User: The target is carbonic anhydrase from Streptomyces tauricus.

Target sequence: MPERLPLVLVCADPRVEPAGFLGIGTGEAGVLRNTGGWMDGRVIEDIVYLAVRLGVRTDVAIVHHTQCGTGLLADPAFCRSFADRTRGDDAERAVTDPAATVRRDVEKLLADPLMTSEVLASVSGYVLRLGTGLVETAAEPVAPASR

Starting binder: SNSSDEYPKATLVLDANGEIVGATLYSEYGIVKYSPFGSDFLFELSKEEKLMVAEIAMSKLEKMIKEDPGNKEYIEDYEIVKKAYEKVKNQ

Modelled complex:
Amino acid sequence: MPERLPLVLVCADPRVEPAGFLGIGTGEAGVLRNTGGWMDGRVIEDIVYLAVRLGVRTDVAIVHHTQCGTGLLADPAFCRSFADRTRGDDAERAVTDPAATVRRDVEKLLADPLMTSEVLASVSGYVLRLGTGLVETAAEPVAPASR
Amino acid sequence: SNSSDEYPKATLVLDANGEIVGATLYSEYGIVKYSPFGSDFLFELSKEEKLMVAEIAMSKLEKMIKEDPGNKEYIEDYEIVKKAYEKVKNQ
């Protein structure tokens, strides 16, 4: 079996620090960050690259957090206020209900045809309650279907 | 930074049933255990370790509530941790 690499996807929010709330030491996991901790095609490409380049399978933890700034993307007035400064981002990236959005992102990763068993060992989803640091499992770890 | 770099907060990880499955504790508490990842994400936390991390988390939440008593998120988190603590204590 190929070696396994833990990967964590978190929001770029500076209040979210995986080394702190997950106890990850130097070299113990890869950390991917974007606005919202959002699973998208770019993150999927990074996962594939890391798995193939390093000859590993990945264990992916997706973390969405409370009080996420991307919640504003669900507000049409906010979106209109910067519409000429964006490539047409949509409200789908809004983390307004972290438990629901992280579950959706887990399913998005599992459904992607690039997430074969040689690339993805497992994916799980969590909510970080930003005010207290409590972490709740929203999606228990699951392996991709054989393919 | 100052002593706060050496003084990270206790963090509890709960499973979907609200049961303690992981924790991060640093330095002065002597326990750093966490598995956020798929295959065998649970560390073997003893009953005593679960009780200790839950007590630490409750104590910190009590301080946070005292400093911001209208904060419903802190109150809710305290009740969540207390419920998880009682589940372990009654095993």

All structures and binding effects here are computer predictions, not laboratory measurements.

In the first trial, how does V13T, L14N, D15A compare with the starting binder?

Advisor: Predicted binding falls far short, with no reliable pose. Binder V13 and L14 originally rest against target V135 and L134, and L14's backbone pairs with V135 and T137. Making this strand polar probably costs more than removing D15's charge near target E140 gains, though the effects cannot be separated.

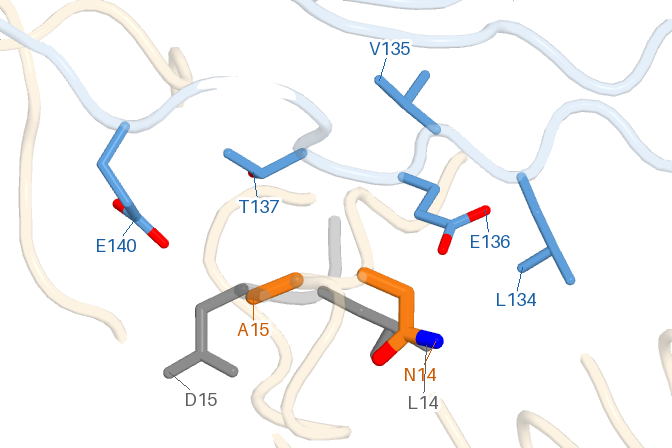
L14N and D15A near target L134, V135, T137 and E140, with old side chains gray, new ones orange and target residues blue. Each close-up shows one of several predicted models, with close polar atoms joined by dashes; some don't hold up in repeat predictions, and the text doesn't count them.

User: True or false: against the incumbent, our best design so far, V53I changes binding very little.

Advisor: True, as predicted. Neither side chain at this helix position steadily touches the target, and the starting binder stays.

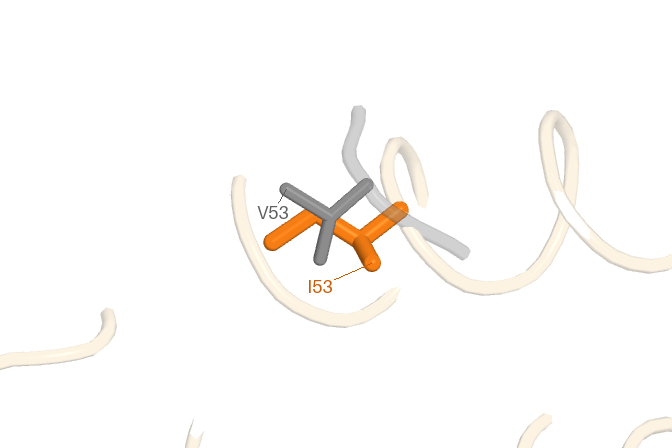
V53I, with no target residue close enough to draw.

User: Is Y74F a stronger or weaker binder than the incumbent?

Advisor: Neither; it is predicted on par and is not kept. In the binder's second helix, tyrosine lies against target G131 and T132, while phenylalanine retains only G131. The hydroxyl seems dispensable.

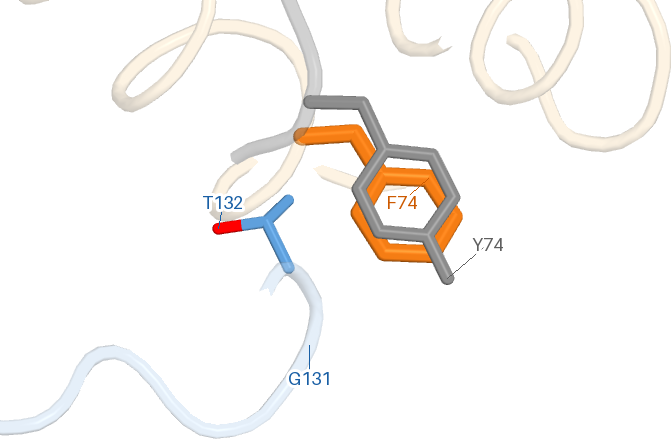
Y74F beside target G131 and T132.

User: How does V21K compare?

Advisor: It outperforms the incumbent in predicted affinity and replaces it. The loop valine has no lasting target contact, whereas lysine forms a salt bridge with target E140. That charge pairing plausibly explains the gain, alongside new contacts from binder L12 to target L134 and binder E73 to target G131.

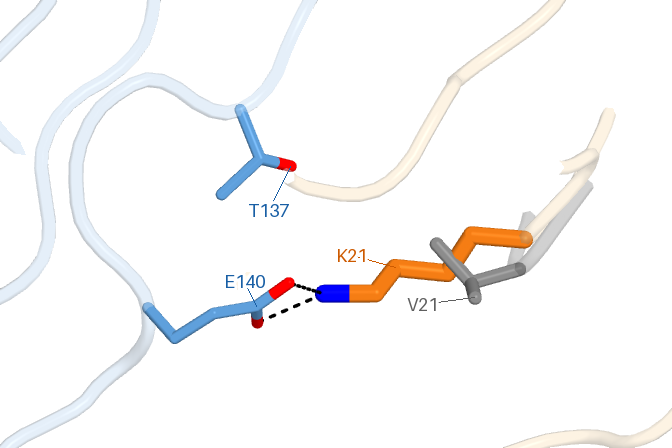
V21K near target T137 and E140.

User: True or false: F37W makes little difference.

Advisor: True in the prediction, so F37 stays. Both loop aromatics touch target P6 and A61, with tryptophan exchanging V8, I24 and A29 for L22 and D59. This largely hydrophobic patch apparently accommodates a bigger ring without rewarding it.

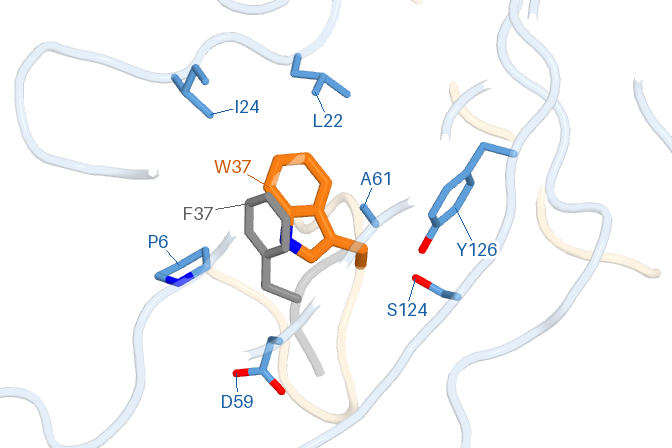
F37W among target P6, L22, I24, D59 and A61.

User: Is Y34F stronger or weaker?

Advisor: Neither, by prediction, and it is set aside. Either ring only grazes target L22 from this loop, so the hydroxyl probably contributes little.

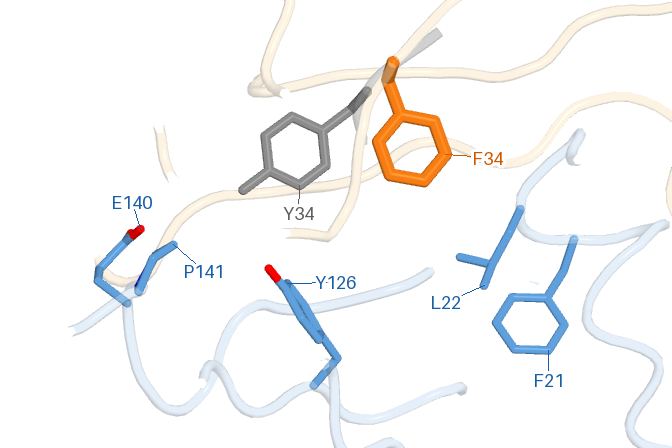
Y34F near target F21 and L22.

User: How does K9L, L14V, F37Y compare?

Advisor: It falls short in predicted binding and has no dependable pose. In the incumbent, binder K9 brushes target G20, L14 lies against target L134, and F37 covers the target's P6 patch. A shorter residue 14 or a hydroxyl on that patch could hurt, but neither is isolated.

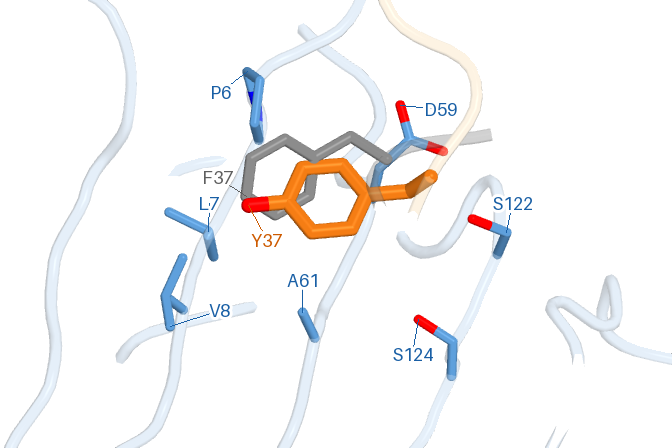
F37Y near target P6, V8, D59 and A61.

User: True or false: T11Y barely changes binding.

Advisor: False; predicted binding improves, making this the incumbent. Threonine in this loop touches only target F21, while tyrosine also reaches G20 and G133. Glycines leave backbone exposed, which may give the flat ring a good resting place.

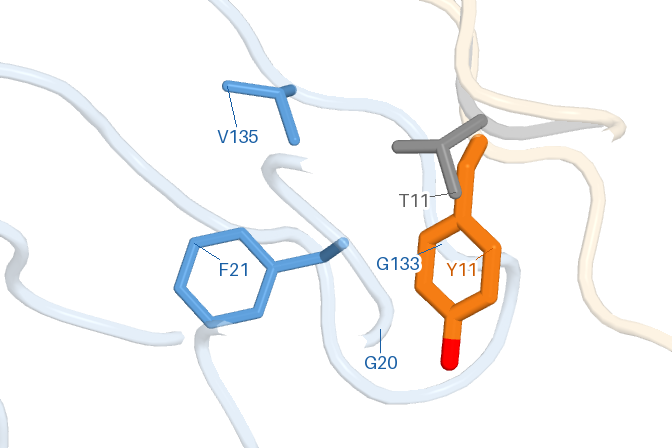
T11Y against target G20, F21 and G133.

User: Is A16K stronger or weaker?

Advisor: Weaker, the prediction says, so A16 stays. The loop alanine nestles against target E140 and hydrogen-bonds to it through its backbone. Lysine still touches E140 but loses that bond and forms no salt bridge. A nearby opposite charge apparently needs the right geometry to help.

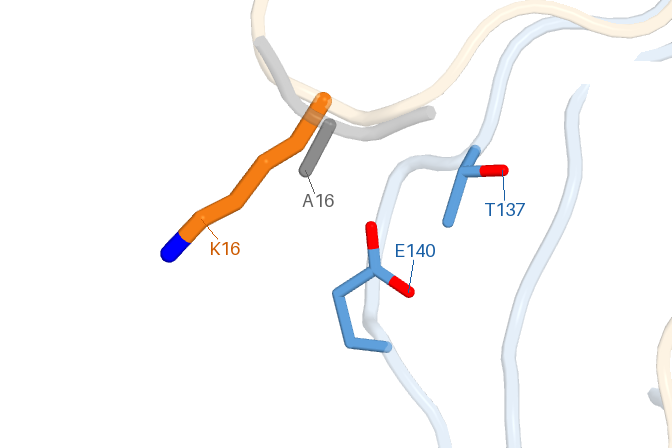
A16K beside target T137 and E140.

User: How does D77K compare?

Advisor: Its predicted affinity is far below the incumbent's, with no credible pose. From the second helix, D77 makes a salt bridge with target R129, hydrogen-bonds to T132 and touches L134. A long, positive lysine probably crowds this site and repels the arginine.

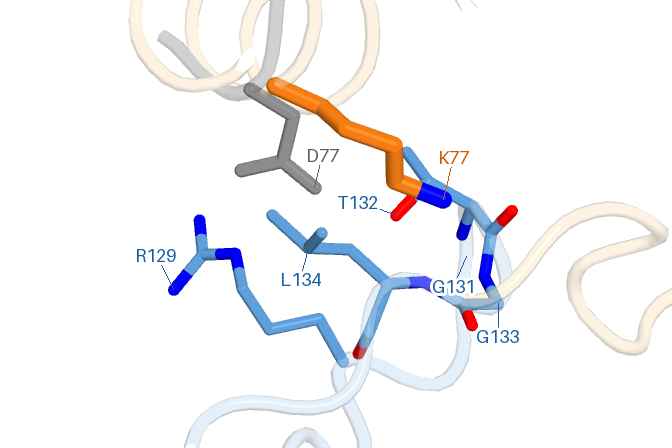
D77K laid onto the earlier pose, near target R129, T132 and L134.

User: True or false: Y74W has little effect.

Advisor: False; predicted binding deteriorates, so Y74 stays. Tryptophan keeps tyrosine's contact with target T132 and hydrogen-bonds to the G131 backbone rather than resting on it. However, binder M64 loses target T132, and binder T24 loses target G23. Since phenylalanine is tolerated, the larger ring may disturb the fit.

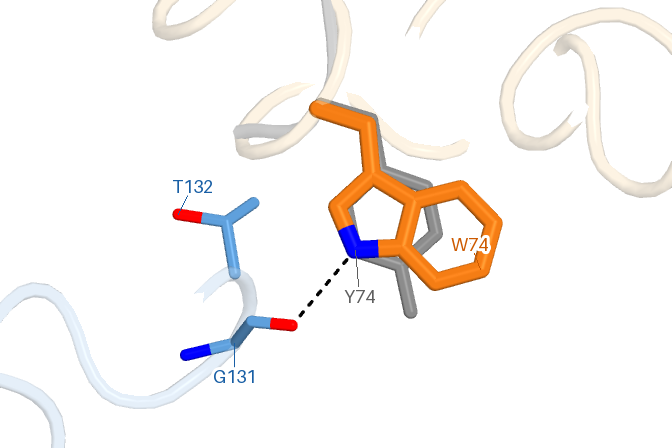
Y74W beside target G131 and T132.

User: Is L14F, M64N, V81M stronger or weaker?

Advisor: Far weaker by prediction, without a reliable pose. Binder L14 on the strand and V81 on the second helix both contact target L134, while M64 on the first helix meets target T132. Crowding L134 or losing methionine's hydrophobic contact could be responsible.

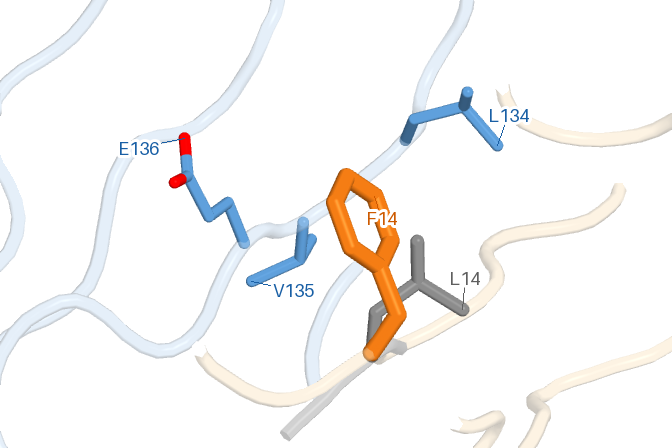
L14F near target L134, V135 and E136.

User: How does L12D, F37W, D77E compare?

Advisor: It is predicted to fall far short, with no convincing placement. F37W alone is tolerated earlier on the target's P6 patch, so suspicion falls on the others. L12D puts charge where the binder strand meets hydrophobic target L134, and D77E lengthens a side chain fitted against target R129 and T132.

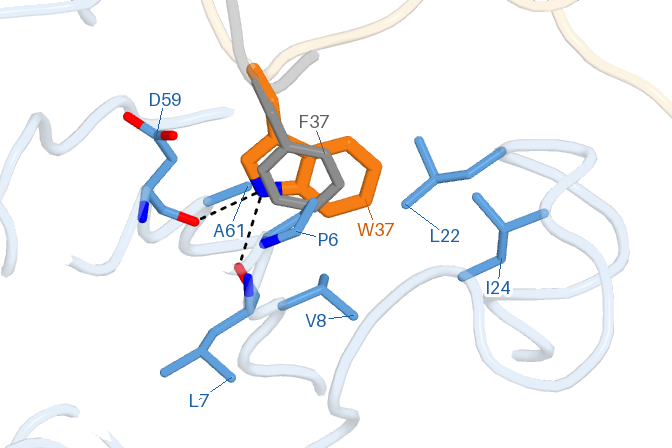
F37W near target P6, L7, I24, D59 and A61.

User: True or false: A10I, Y11T, D77S leaves binding much the same.

Advisor: False; predicted binding improves, and all three substitutions carry forward. Binder I10 keeps alanine's backbone bond to target T132 and adds packing against G133 and L134. The restored T11 only skims target G20 and F21. Binder S77 gives up the salt bridge to target R129 and the L134 contact but still hydrogen-bonds to T132. That bridge is therefore dispensable here, and isoleucine may compensate, though no substitution can take sole credit.

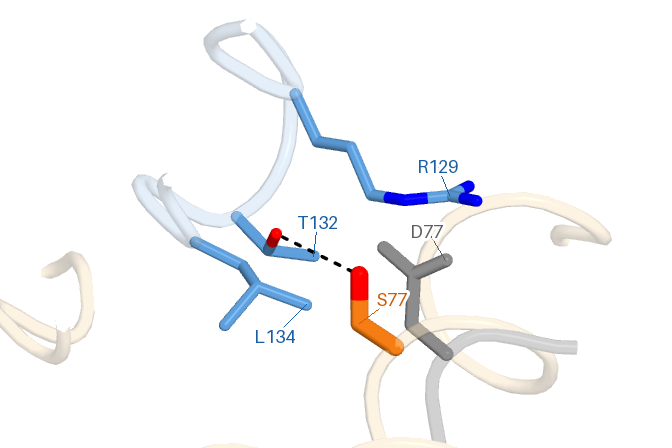
D77S beside target R129, T132 and L134.

User: Is I20P, E28R, I31F stronger or weaker?

Advisor: Stronger in the prediction, and it becomes the incumbent. None of these loop positions steadily contacts the target beforehand, and afterwards only R28 grazes target A19, G20 and G23. The pose shifts: binder Y7 gains target E17 and F21, and binder K9 gains target G131, while binder Y26, K33 and P36 lose polar contacts. The substituted residues' own contacts do not explain the improvement.

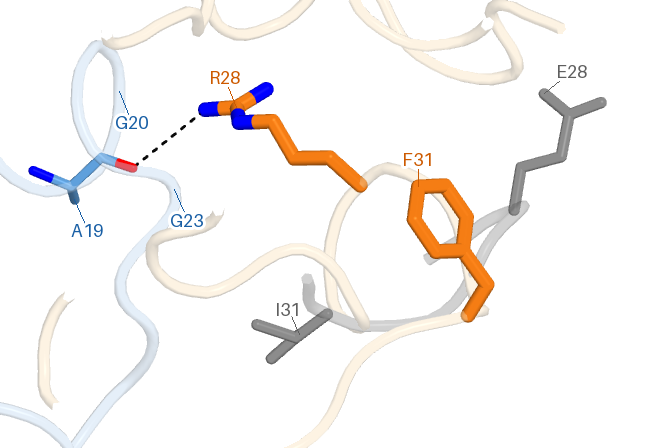
E28R and I31F near target A19, G20 and G23, with the old binder laid onto the new pose.

User: How does I10N, A23W, E76W compare?

Advisor: Far below the incumbent in predicted affinity, and no pose is trustworthy. The substitutions remove I10's hydrophobic side chain from target G133 and L134, add bulk where A23 meets target L22, and eliminate E76's salt bridge with target R129. Any of these could contribute.

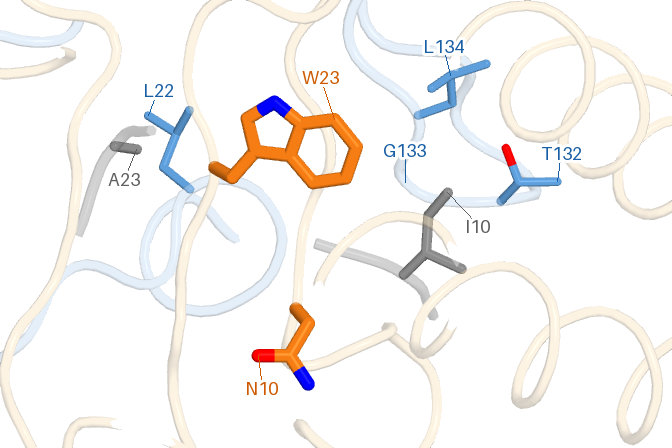
I10N and A23W laid onto the earlier pose, near target L22, T132, G133 and L134.

User: True or false: S77K changes binding very little.

Advisor: False; predicted binding deteriorates sharply, leaving no reliable pose. Serine touches and hydrogen-bonds to target T132. With no salt bridge to lose this time, the result suggests that lysine's own length or charge is unwelcome beside target R129.

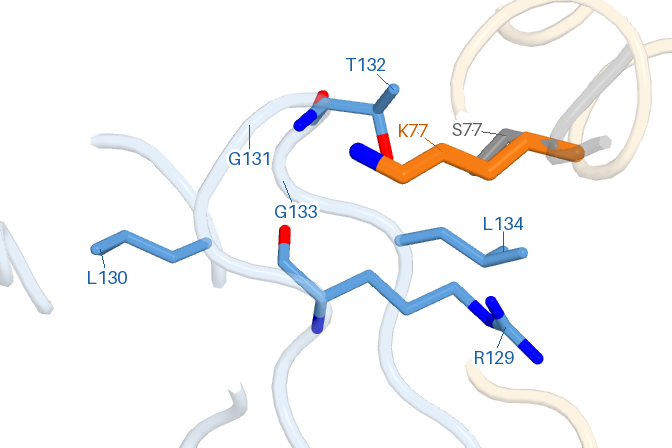
S77K laid onto the earlier pose, near target R129, T132 and L134.

User: Is L14N, P36L, E76H stronger or weaker?

Advisor: Predicted to be far weaker, with its placement unresolved. Binder L14 normally lies on target L134, P36 on target E28, and E76 pairs with target R129. Lost hydrophobic packing, a looser loop and lost charge pairing are all possible causes.

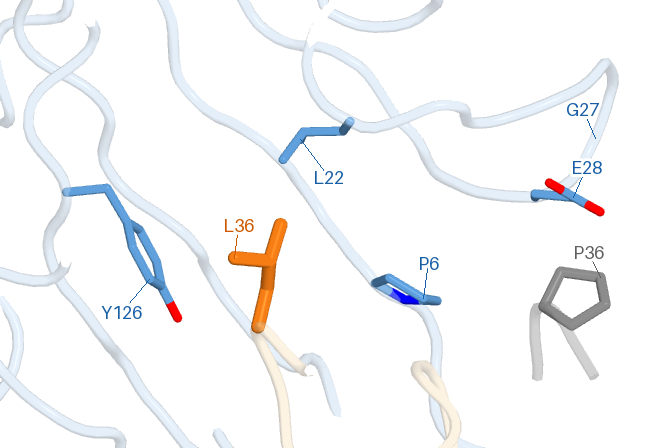
P36L laid onto the earlier pose, near target G27 and E28.

User: How does G38S compare?

Advisor: It closely matches the incumbent's predicted affinity and is not kept. Both glycine and serine only brush target R4, suggesting that this loop position contributes little directly.

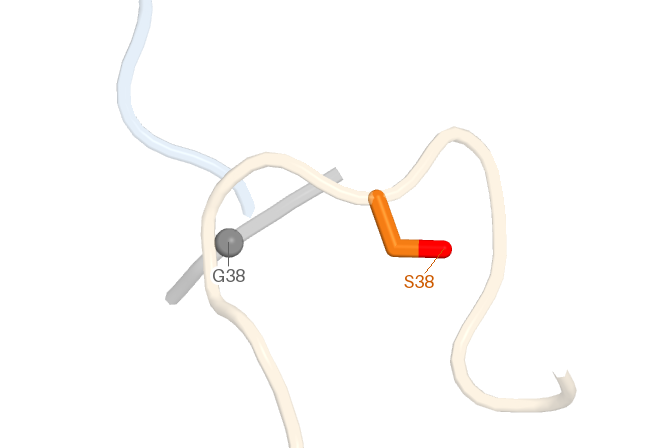
G38S with the old binder laid onto the new pose and no target residue close enough to draw.

User: Which design is best overall?

Advisor: The one from the I20P, E28R, I31F trial, which also carries A10I, V21K and D77S. It has a confidently modelled interface and is predicted to bind far better than the start.

Final binder: SNSSDEYPKITLVLDANGEPKGATLYSRYGFVKYSPFGSDFLFELSKEEKLMVAEIAMSKLEKMIKEDPGNKEYIESYEIVKKAYEKVKNQ

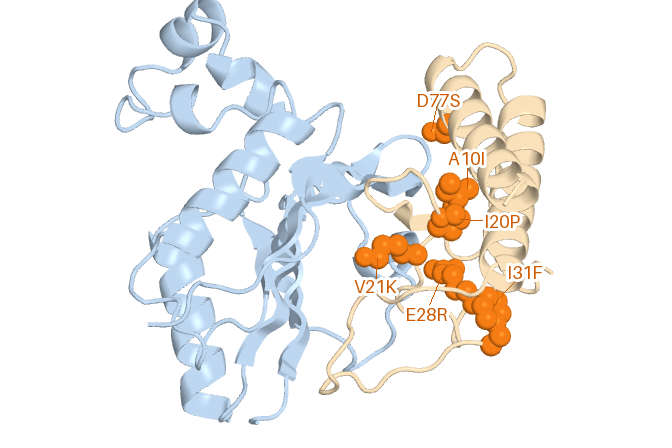
The final complex, with the target pale blue, the binder pale orange and side chains differing from the start as orange spheres.

User: What does this target want from a binder?

Advisor: The predictions favor backbone pairing along the target's T132 to T137 stretch, supplied by binder I10, L12 and L14. Those hydrophobic side chains, joined by I80 and V81, surround target L134. Every variant altering L12 or L14 fares worse, though always with other substitutions present.

Near target E140, they favor lysine at binder position 21 and a small alanine at 16. Around target R129 to T132, the favored binder has acidic E76 for the arginine, E73 for hydrogen bonds, tyrosine or phenylalanine at 74, and a short hydrogen-bonding residue, serine or aspartate, at 77.

Aromatics suit the remaining surface: binder Y7 lies on target G20 and F21, and binder F41 covers target P6, V8, L22 and I24, although neither is varied on its own or in combination.

The predictions argue against lysine at binder positions 16 and 77, tryptophan at 74 and, less certainly, polar replacements for the hydrophobic residues facing target L134.